Client: The target is large ribosomal subunit protein bL21 from Helicobacter pylori.

Its sequence is: MSYAIFKHGGKQYKVVEGDIVLLDKMNKEPKALVELVEVLAVSKEGKLSCGKPFVNGAKIEAEVINEGRSKKVITFKKRRRKDSKTKRGFRRDFTRVRITKIVA

The starting nanobody is: EVQLVESGGGLVQPGGSLTLSCAASGSVSNIFLTAWYRQAPGKKRELVAGIFDLGFTVYMDSVKGRFTISRDNAKNSVYLQMNSLRAEDTAVYYCAAQLERGGEWYRYWGQGTLVTVSS

Folding the sequences together gives this model.
Amino acid sequence: MSYAIFKHGGKQYKVVEGDIVLLDKMNKEPKALVELVEVLAVSKEGKLSCGKPFVNGAKIEAEVINEGRSKKVITFKKRRRKDSKTKRGFRRDFTRVRITKIVA
Amino acid sequence: EVQLVESGGGLVQPGGSLTLSCAASGSVSNIFLTAWYRQAPGKKRELVAGIFDLGFTVYMDSVKGRFTISRDNAKNSVYLQMNSLRAEDTAVYYCAAQLERGGEWYRYWGQGTLVTVSS
């Protein structure tokens, strides 16, 4: 079975063709085609390759499904001083994509 | 800098098992990939298995299902459990660690440990 590990937005993802993943927002419209070229490892047709740091000539093709935002749990910071207190909600923007092809 | 020390190699019969260990020391917090490579006499060094800092694993096809790579973060160690060994697995096994420092990528190698599989 073919799979790849790639880097996007400082995060790592392990995918096979057909997977749906949430990536850091790329500001793309639905049905847009994107290429992910920071491929850290690929296994295809029985051959395993790891990059230094990226595998030359490898890419992952994906199709944008949609984009959105999520609200993360509101975080209280541990106080070092009694007057340093701020409560904020954090939202993470994402681009949902379908992995269409792993090219090695 | 990162230093890697392999251990666990030896002589084993076909069908046997060995566990290789790779202990890392130094600036280990930036390691994003630890991998096992092997090199048989007269052959090119080949990637056998790898484990990423988030726990994703990769294997060459001929060892998948027989070898298992794992990590113990408390000991800064990566292990390769090798089961159902075959003569074709005979090689010097090298541990390698890849890390990022100051925006640059580095790879460090251990000295290797010999695995011999023979009747």

Consultant: The structures and binding effects discussed here are computed predictions, which only experiments could confirm.

Client: The first round changes the binder's Phe52 to Ala in CDR2, numbering sequentially along each chain. What happens?

Consultant: Predicted binding is reduced. In the starting design, the phenyl ring rests against target Ile5, Gln12, Leu40 and Ala41, a mostly nonpolar patch on the target's strands. Alanine's methyl group is probably too small to cover it, though this variant cannot be placed reliably on the target. The starting design remains our reference, the best design so far.

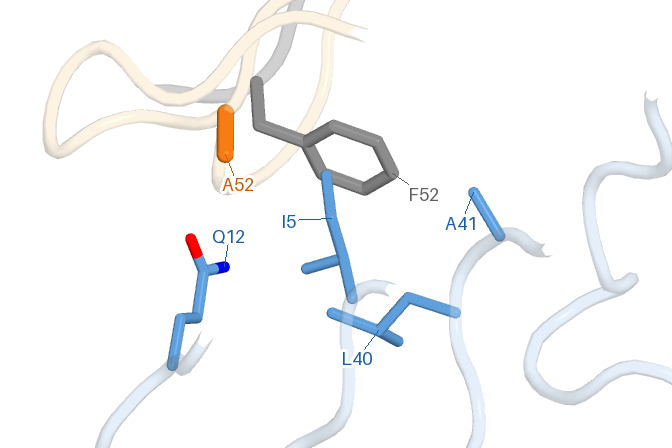
Binder Phe52 to Ala, with the old side chain in gray, the new one in orange, and target Ile5, Gln12, Leu40 and Ala41 in blue. Only one of the repeated predictions is pictured each time, with dashes for its possible hydrogen bonds; the text follows the consensus of the predictions, so the two can differ.

Client: What about Leu33 to Tyr, in CDR1?

Consultant: That is predicted to destabilize the complex severely. Leu33 sits against target Cys50, and the longer, rigid tyrosine with its polar tip may not fit there. With no dependable bound structure for the variant, crowding is only an inference. Leucine stays.

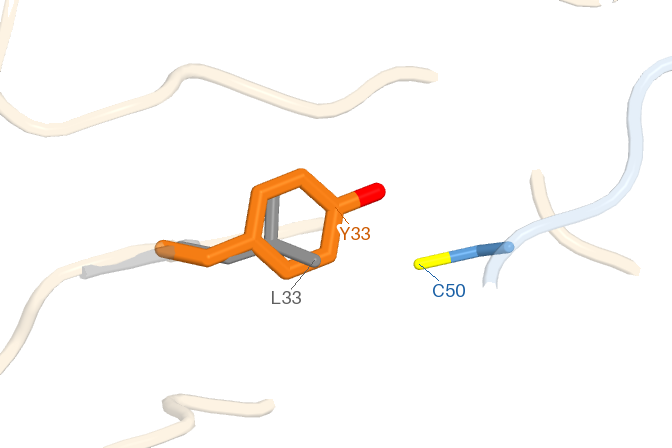
Binder Leu33 to Tyr, shown with target Cys50.

Client: And Val58 to Trp, in CDR2?

Consultant: It is a far poorer predicted binder, so valine is retained. The compact valine touches target Tyr3 and Leu48. Where the tryptophan would lie is uncertain, but its double ring plausibly needs more room than those neighbors leave.

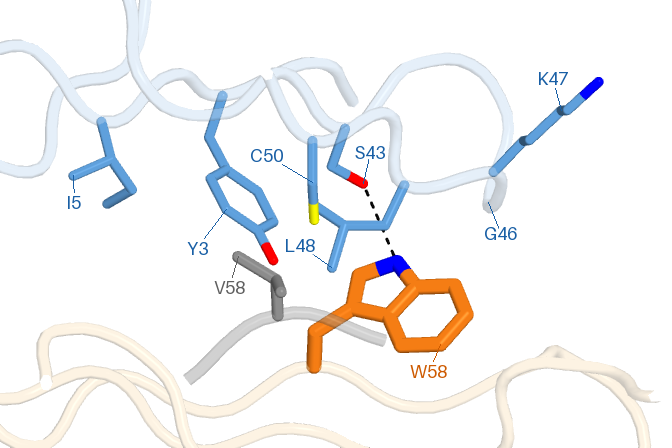
Binder Val58 to Trp, among target residues including Tyr3, Ile5, Leu48 and Cys50.

Client: How does Phe56 to Tyr fare, in the same loop?

Consultant: Predicted binding is essentially unchanged. Either ring lies against target Gln12, Tyr13 and Lys14, and the added hydroxyl makes no new hydrogen bond to the target. Binder Val58 picks up a contact with target Ile5, without evident benefit. The reference keeps phenylalanine.

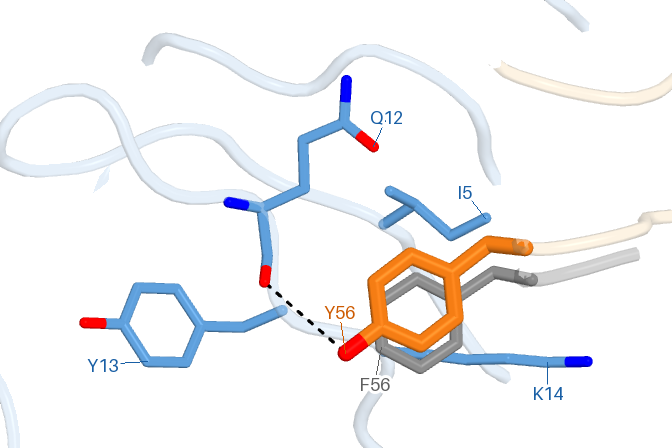
Binder Phe56 to Tyr, with target Ile5, Gln12, Tyr13 and Lys14.

Client: In CDR3, what does Trp105 to Met do?

Consultant: Predicted affinity decreases, and the mutation is dropped. Tryptophan lies against Pro53 in a target loop, and aromatic faces generally pair well with proline rings. Methionine is hydrophobic but narrow and flexible, so it may replace that surface poorly. Its own contacts cannot be assigned with confidence.

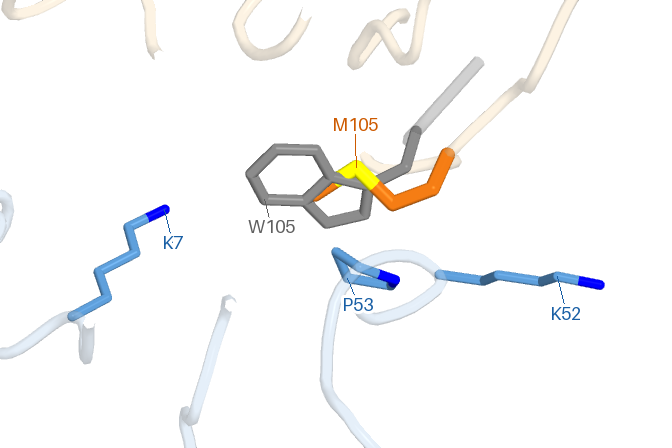
Binder Trp105 to Met, with target Lys7, Lys52 and Pro53.

Client: What comes of Gln98 to Leu, also in CDR3?

Consultant: Predicted affinity increases greatly. Glutamine forms a hydrogen bond to the backbone of target Gly51, which leucine gives up in favor of packing against target Lys52 and Pro53. Elsewhere, binder Phe32 gains contacts with target Leu40 and Pro53, binder Val58 reaches target Ile5, and binder Phe52 loses touch with target Gln12.

A likely reading is that the proline and the hydrocarbon stem of the lysine suit a nonpolar partner, while the old hydrogen bond earns little because it competes with water. The Leu98 design becomes the reference.

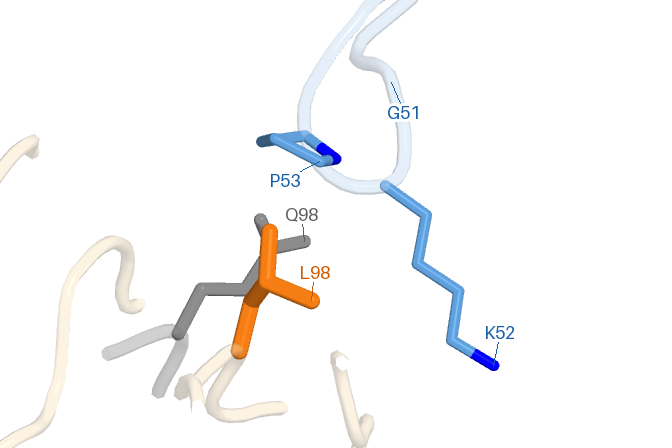
Binder Gln98 to Leu, beside target Gly51, Lys52 and Pro53.

Client: On that background, what is the effect of Phe52 to Ile?

Consultant: Predicted binding is sharply reduced. In the reference, the ring covers target Ile5, Leu40 and Ala41, whereas the isoleucine variant has no well-defined placement. Hydrophobicity alone seems insufficient here, perhaps because a short, branched side chain cannot span the patch. Phe52 is kept.

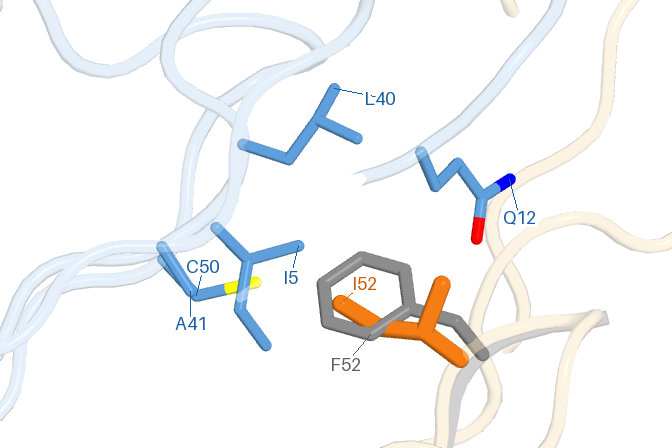
Binder Phe52 to Ile, with target Ile5, Gln12, Leu40, Ala41 and Cys50.

Client: And the round with Trp105 to Leu?

Consultant: That gives a much poorer predicted binder and is not carried forward. Trp105 now touches both Lys52 and Pro53 of the target. The leucine variant's arrangement is uncertain, but as with methionine, a smaller aliphatic group probably cannot supply the broad face of tryptophan's indole ring.

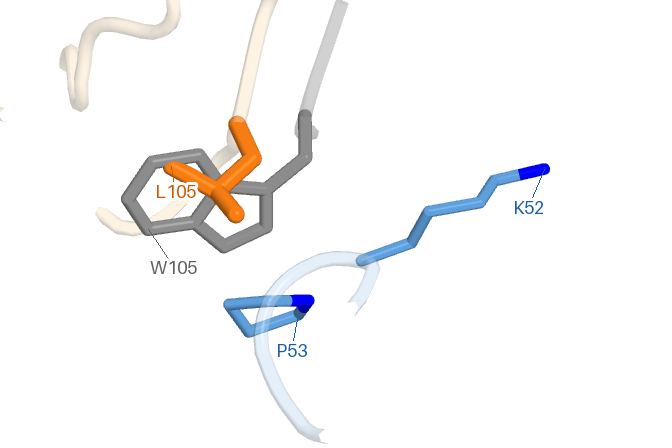
Binder Trp105 to Leu, with target Lys52 and Pro53.

Client: Next door in CDR3, what about Tyr106 to Lys?

Consultant: It is predicted to stabilize the complex. Both tyrosine and lysine only graze target Lys52, so the contacts do not explain the gain, and a positive charge near another lysine is no obvious advantage. Lys106 joins Leu98 in the reference.

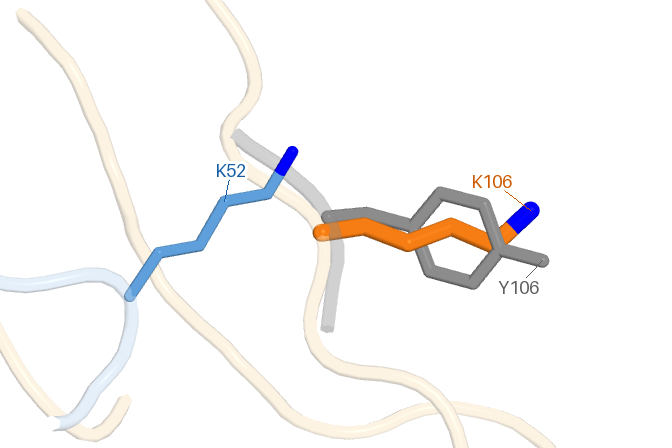
Binder Tyr106 to Lys, near target Lys52.

Client: Back in CDR2, how does Tyr59 to Phe compare?

Consultant: Predicted affinity stays about level. This residue hydrogen-bonds to target Tyr3 through its backbone, which phenylalanine does equally well. The hydroxyl therefore appears dispensable, but removing it brings no advantage, and Tyr59 remains.

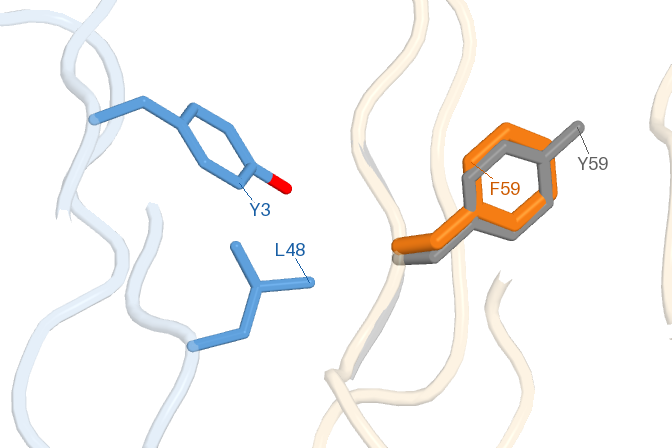
Binder Tyr59 to Phe, with target Tyr3 and Leu48.

Client: What does Phe52 to Ile do now that Lys106 is present?

Consultant: Predicted affinity again decreases steeply, and the reference stands. This time the contacts can be read: isoleucine holds on to target Leu40 but loses Ile5 and Ala41. That supports the idea that the phenyl ring bridges several target residues that a shorter side chain cannot reach together.

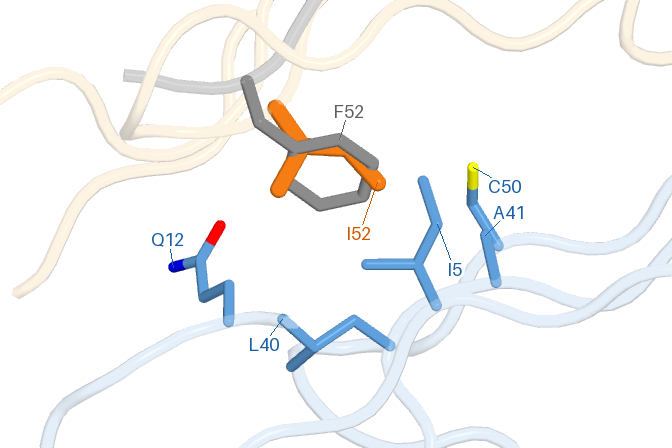
Binder Phe52 to Ile in the Lys106 background, with target Ile5, Gln12, Leu40, Ala41 and Cys50.

Client: And Phe52 to Lys?

Consultant: This is predicted to destabilize the complex strongly, so it is set aside. No trustworthy bound arrangement emerges. Lysine has length but no flat face to lay over target Ile5, Leu40 and Ala41, and burying its charge against those nonpolar side chains would probably be costly.

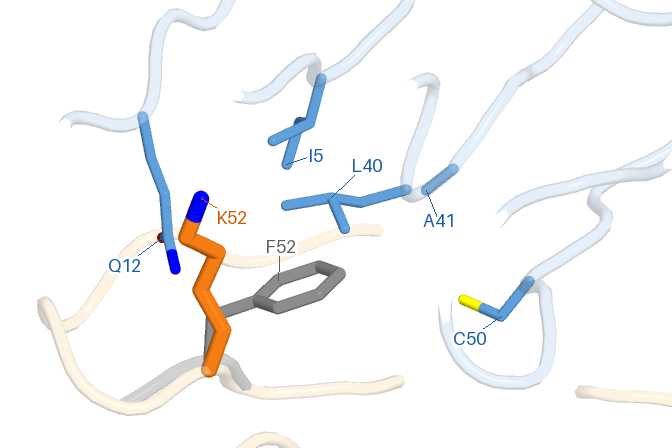
Binder Phe52 to Lys, overlaid on the reference pose, with target Ile5, Gln12, Leu40, Ala41 and Cys50.

Client: One position along CDR2, what happens with Asp53 to Ser?

Consultant: Predicted binding is greatly reduced. Aspartate hydrogen-bonds to target Gln12, while the shorter serine makes no lasting contact with the target. In CDR3, binder Arg107 also loses its hydrogen bond to the backbone of target Gly51 and ends up near the like charge of target Lys52. The aspartate may thus help set the binder's orientation as well as supplying a local bond. It stays in the reference.

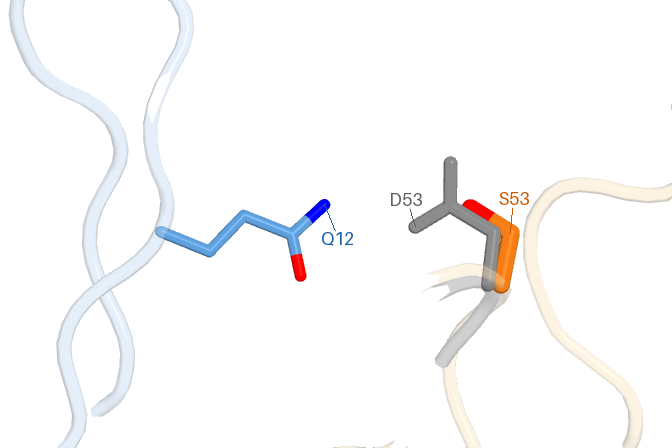
Binder Asp53 to Ser, with target Gln12.

Client: How does Trp105 to Tyr turn out?

Consultant: The variant is a far poorer predicted binder. Tyrosine keeps the contact with target Pro53 and adds a hydrogen bond to target Lys7, but no longer leans on target Lys52. Binder Leu98 loses that lysine too, and binder Arg107 comes close to its positive charge. Binder Phe52 regains target Gln12.

The new contacts apparently cannot make up for the disrupted packing around target Lys52, which suggests that the indole's size matters along with its aromatic character. Trp105 is retained.

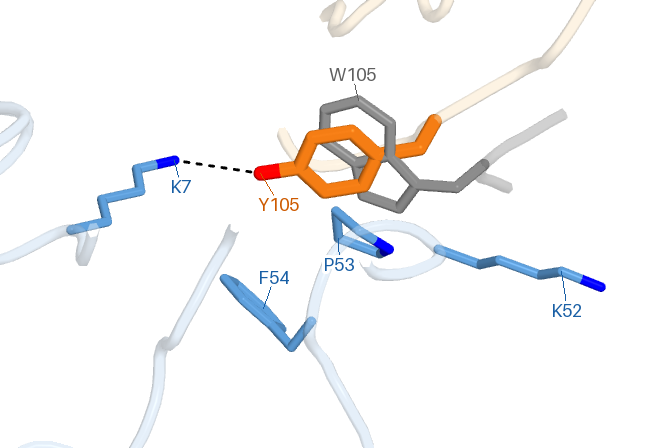
Binder Trp105 to Tyr, with target Lys7, Lys52, Pro53 and Phe54.

Client: What about Trp105 to Glu?

Consultant: Predicted affinity decreases by a wide margin, and tryptophan again stays. A negative charge might look suited to target Lys52, but glutamate gives up the large surface that covers both that lysine and Pro53. The variant's position is too uncertain to support any salt bridge, and packing seems to count for more here than an opposite charge.

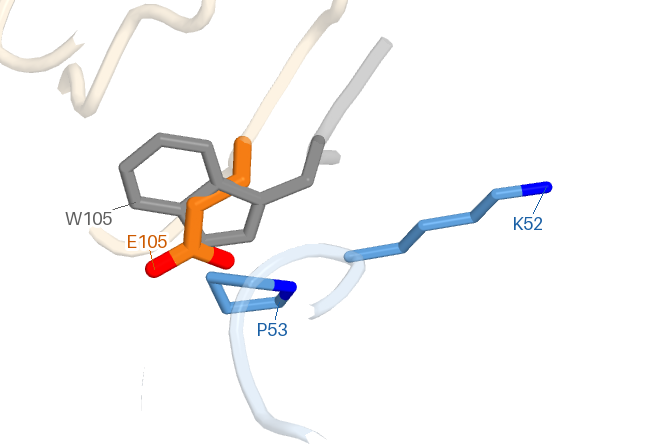
Binder Trp105 to Glu, with target Lys52 and Pro53.

Client: What is the result for Phe52 to Tyr?

Consultant: Predicted binding is about the same. Tyrosine preserves the contacts with target Ile5, Leu40 and Ala41 and adds a hydrogen bond to the Leu40 backbone, while binder Phe56 loses a contact with target Ile5. That loss, or the cost of stripping water from the hydroxyl, may offset the new bond. Set beside alanine, isoleucine and lysine, this points to a need for an aromatic ring. The reference keeps Phe52.

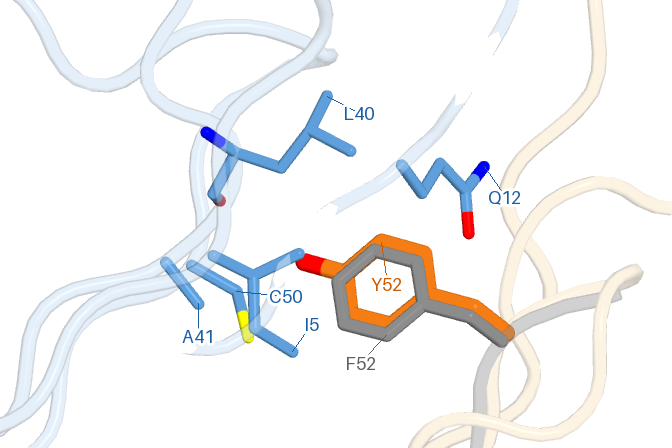
Binder Phe52 to Tyr, with target Ile5, Gln12, Leu40, Ala41 and Cys50.

Client: And Phe56 to Ile?

Consultant: Predicted binding is improved. In the current reference, phenylalanine touches target Ile5, Gln12 and Lys14. Isoleucine keeps these and adds target Tyr13, and the binder's framework residue Asp61 gains a backbone-to-backbone hydrogen bond with target Gly46. The smaller, branched side chain may let the binder settle against this strand more comfortably than either ring does. Ile56 enters the reference.

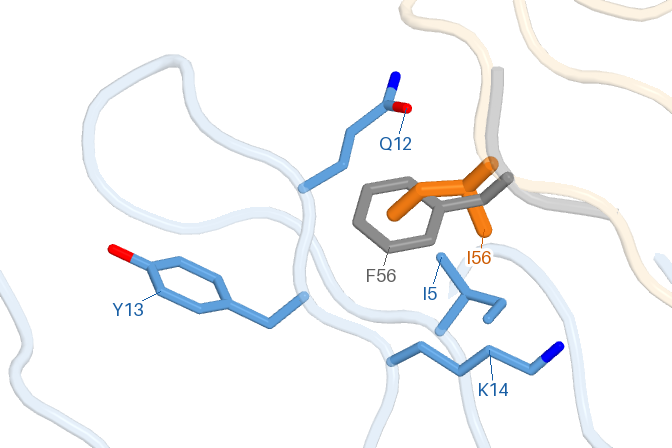
Binder Phe56 to Ile, with target Ile5, Gln12, Tyr13 and Lys14.

Client: What does Tyr59 to Trp bring?

Consultant: Predicted affinity is effectively unchanged. The backbone hydrogen bond to target Tyr3 persists, and the larger ring reaches target Lys14 with no clear benefit. As with phenylalanine, the main chain seems to supply the interaction that counts. Tyrosine is kept.

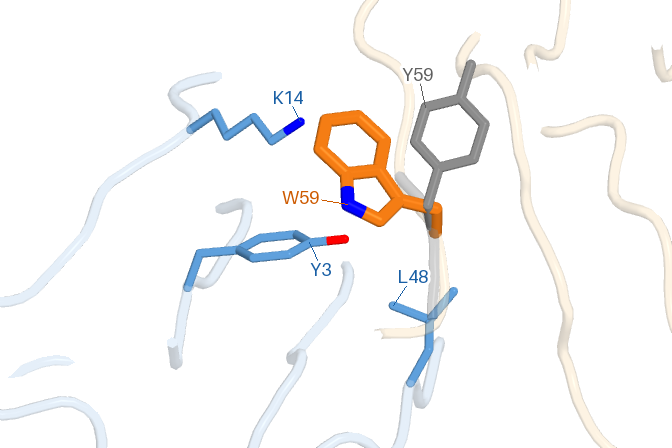
Binder Tyr59 to Trp, with target Tyr3, Lys14 and Leu48.

Client: How about Thr57 to Ser, also in CDR2?

Consultant: It is neither a better nor a poorer predicted binder. Both residues hydrogen-bond to target Lys14 through their backbone, so threonine's extra methyl group probably contributes little. The reference retains Thr57.

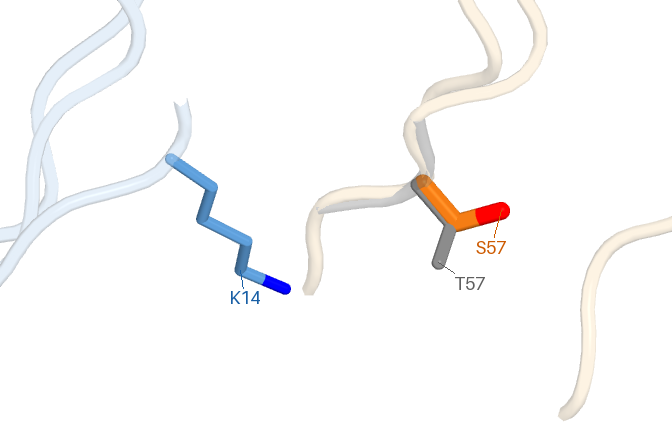
Binder Thr57 to Ser, with target Lys14.

Client: Which design comes out best overall?

Consultant: The one combining Gln98 to Leu, Tyr106 to Lys and Phe56 to Ile. It is a far better predicted binder than the starting nanobody, and its interface is modelled with confidence.

Its sequence is: EVQLVESGGGLVQPGGSLTLSCAASGSVSNIFLTAWYRQAPGKKRELVAGIFDLGITVYMDSVKGRFTISRDNAKNSVYLQMNSLRAEDTAVYYCAALLERGGEWKRYWGQGTLVTVSS

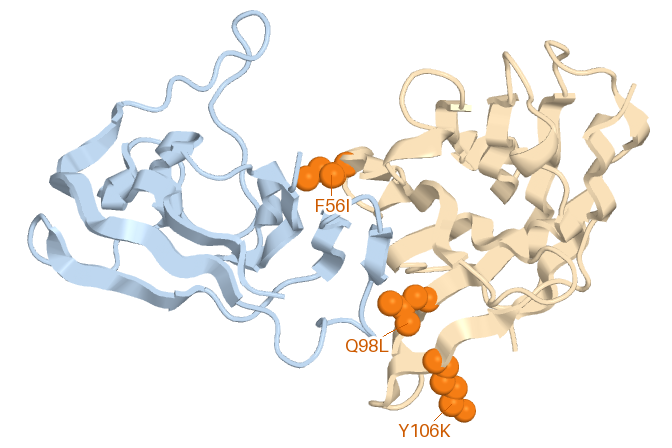
The whole final complex, with the target in pale blue, the binder in pale orange, and binder Ile56, Leu98 and Lys106 as orange spheres.

Client: So what does this target want from a binder?

Consultant: The predictions favor well-fitted nonpolar packing in two areas. On the target's strands, they call for an aromatic ring, phenylalanine or tyrosine, at binder position 52 to span target Ile5, Leu40 and Ala41. At binder position 56, along target Gln12 to Lys14, they prefer isoleucine to either ring. Modest aliphatic side chains suit binder position 33, against target Cys50, and position 58, against target Tyr3, Ile5 and Leu48.

On the target loop bearing Lys52 and Pro53, they favor binder Leu98, the source of the largest predicted gain, together with Trp105, which no tested replacement matches. Binder Lys106 is also favored, for reasons the contacts leave open. Binder Phe32 and the framework's Leu47 add packing, though neither is varied.

Among polar contacts, the predictions support keeping binder Asp53 paired with target Gln12. Binder positions 57 and 59 bond through their backbones and tolerate the conservative mutations tried.

They argue against small, aliphatic or charged replacements for binder Phe52, anything smaller in place of Trp105, bulky aromatics at positions 33 and 58, and shortening Asp53 to serine. They also give little reward for a new hydrogen bond when packing is lost along with it.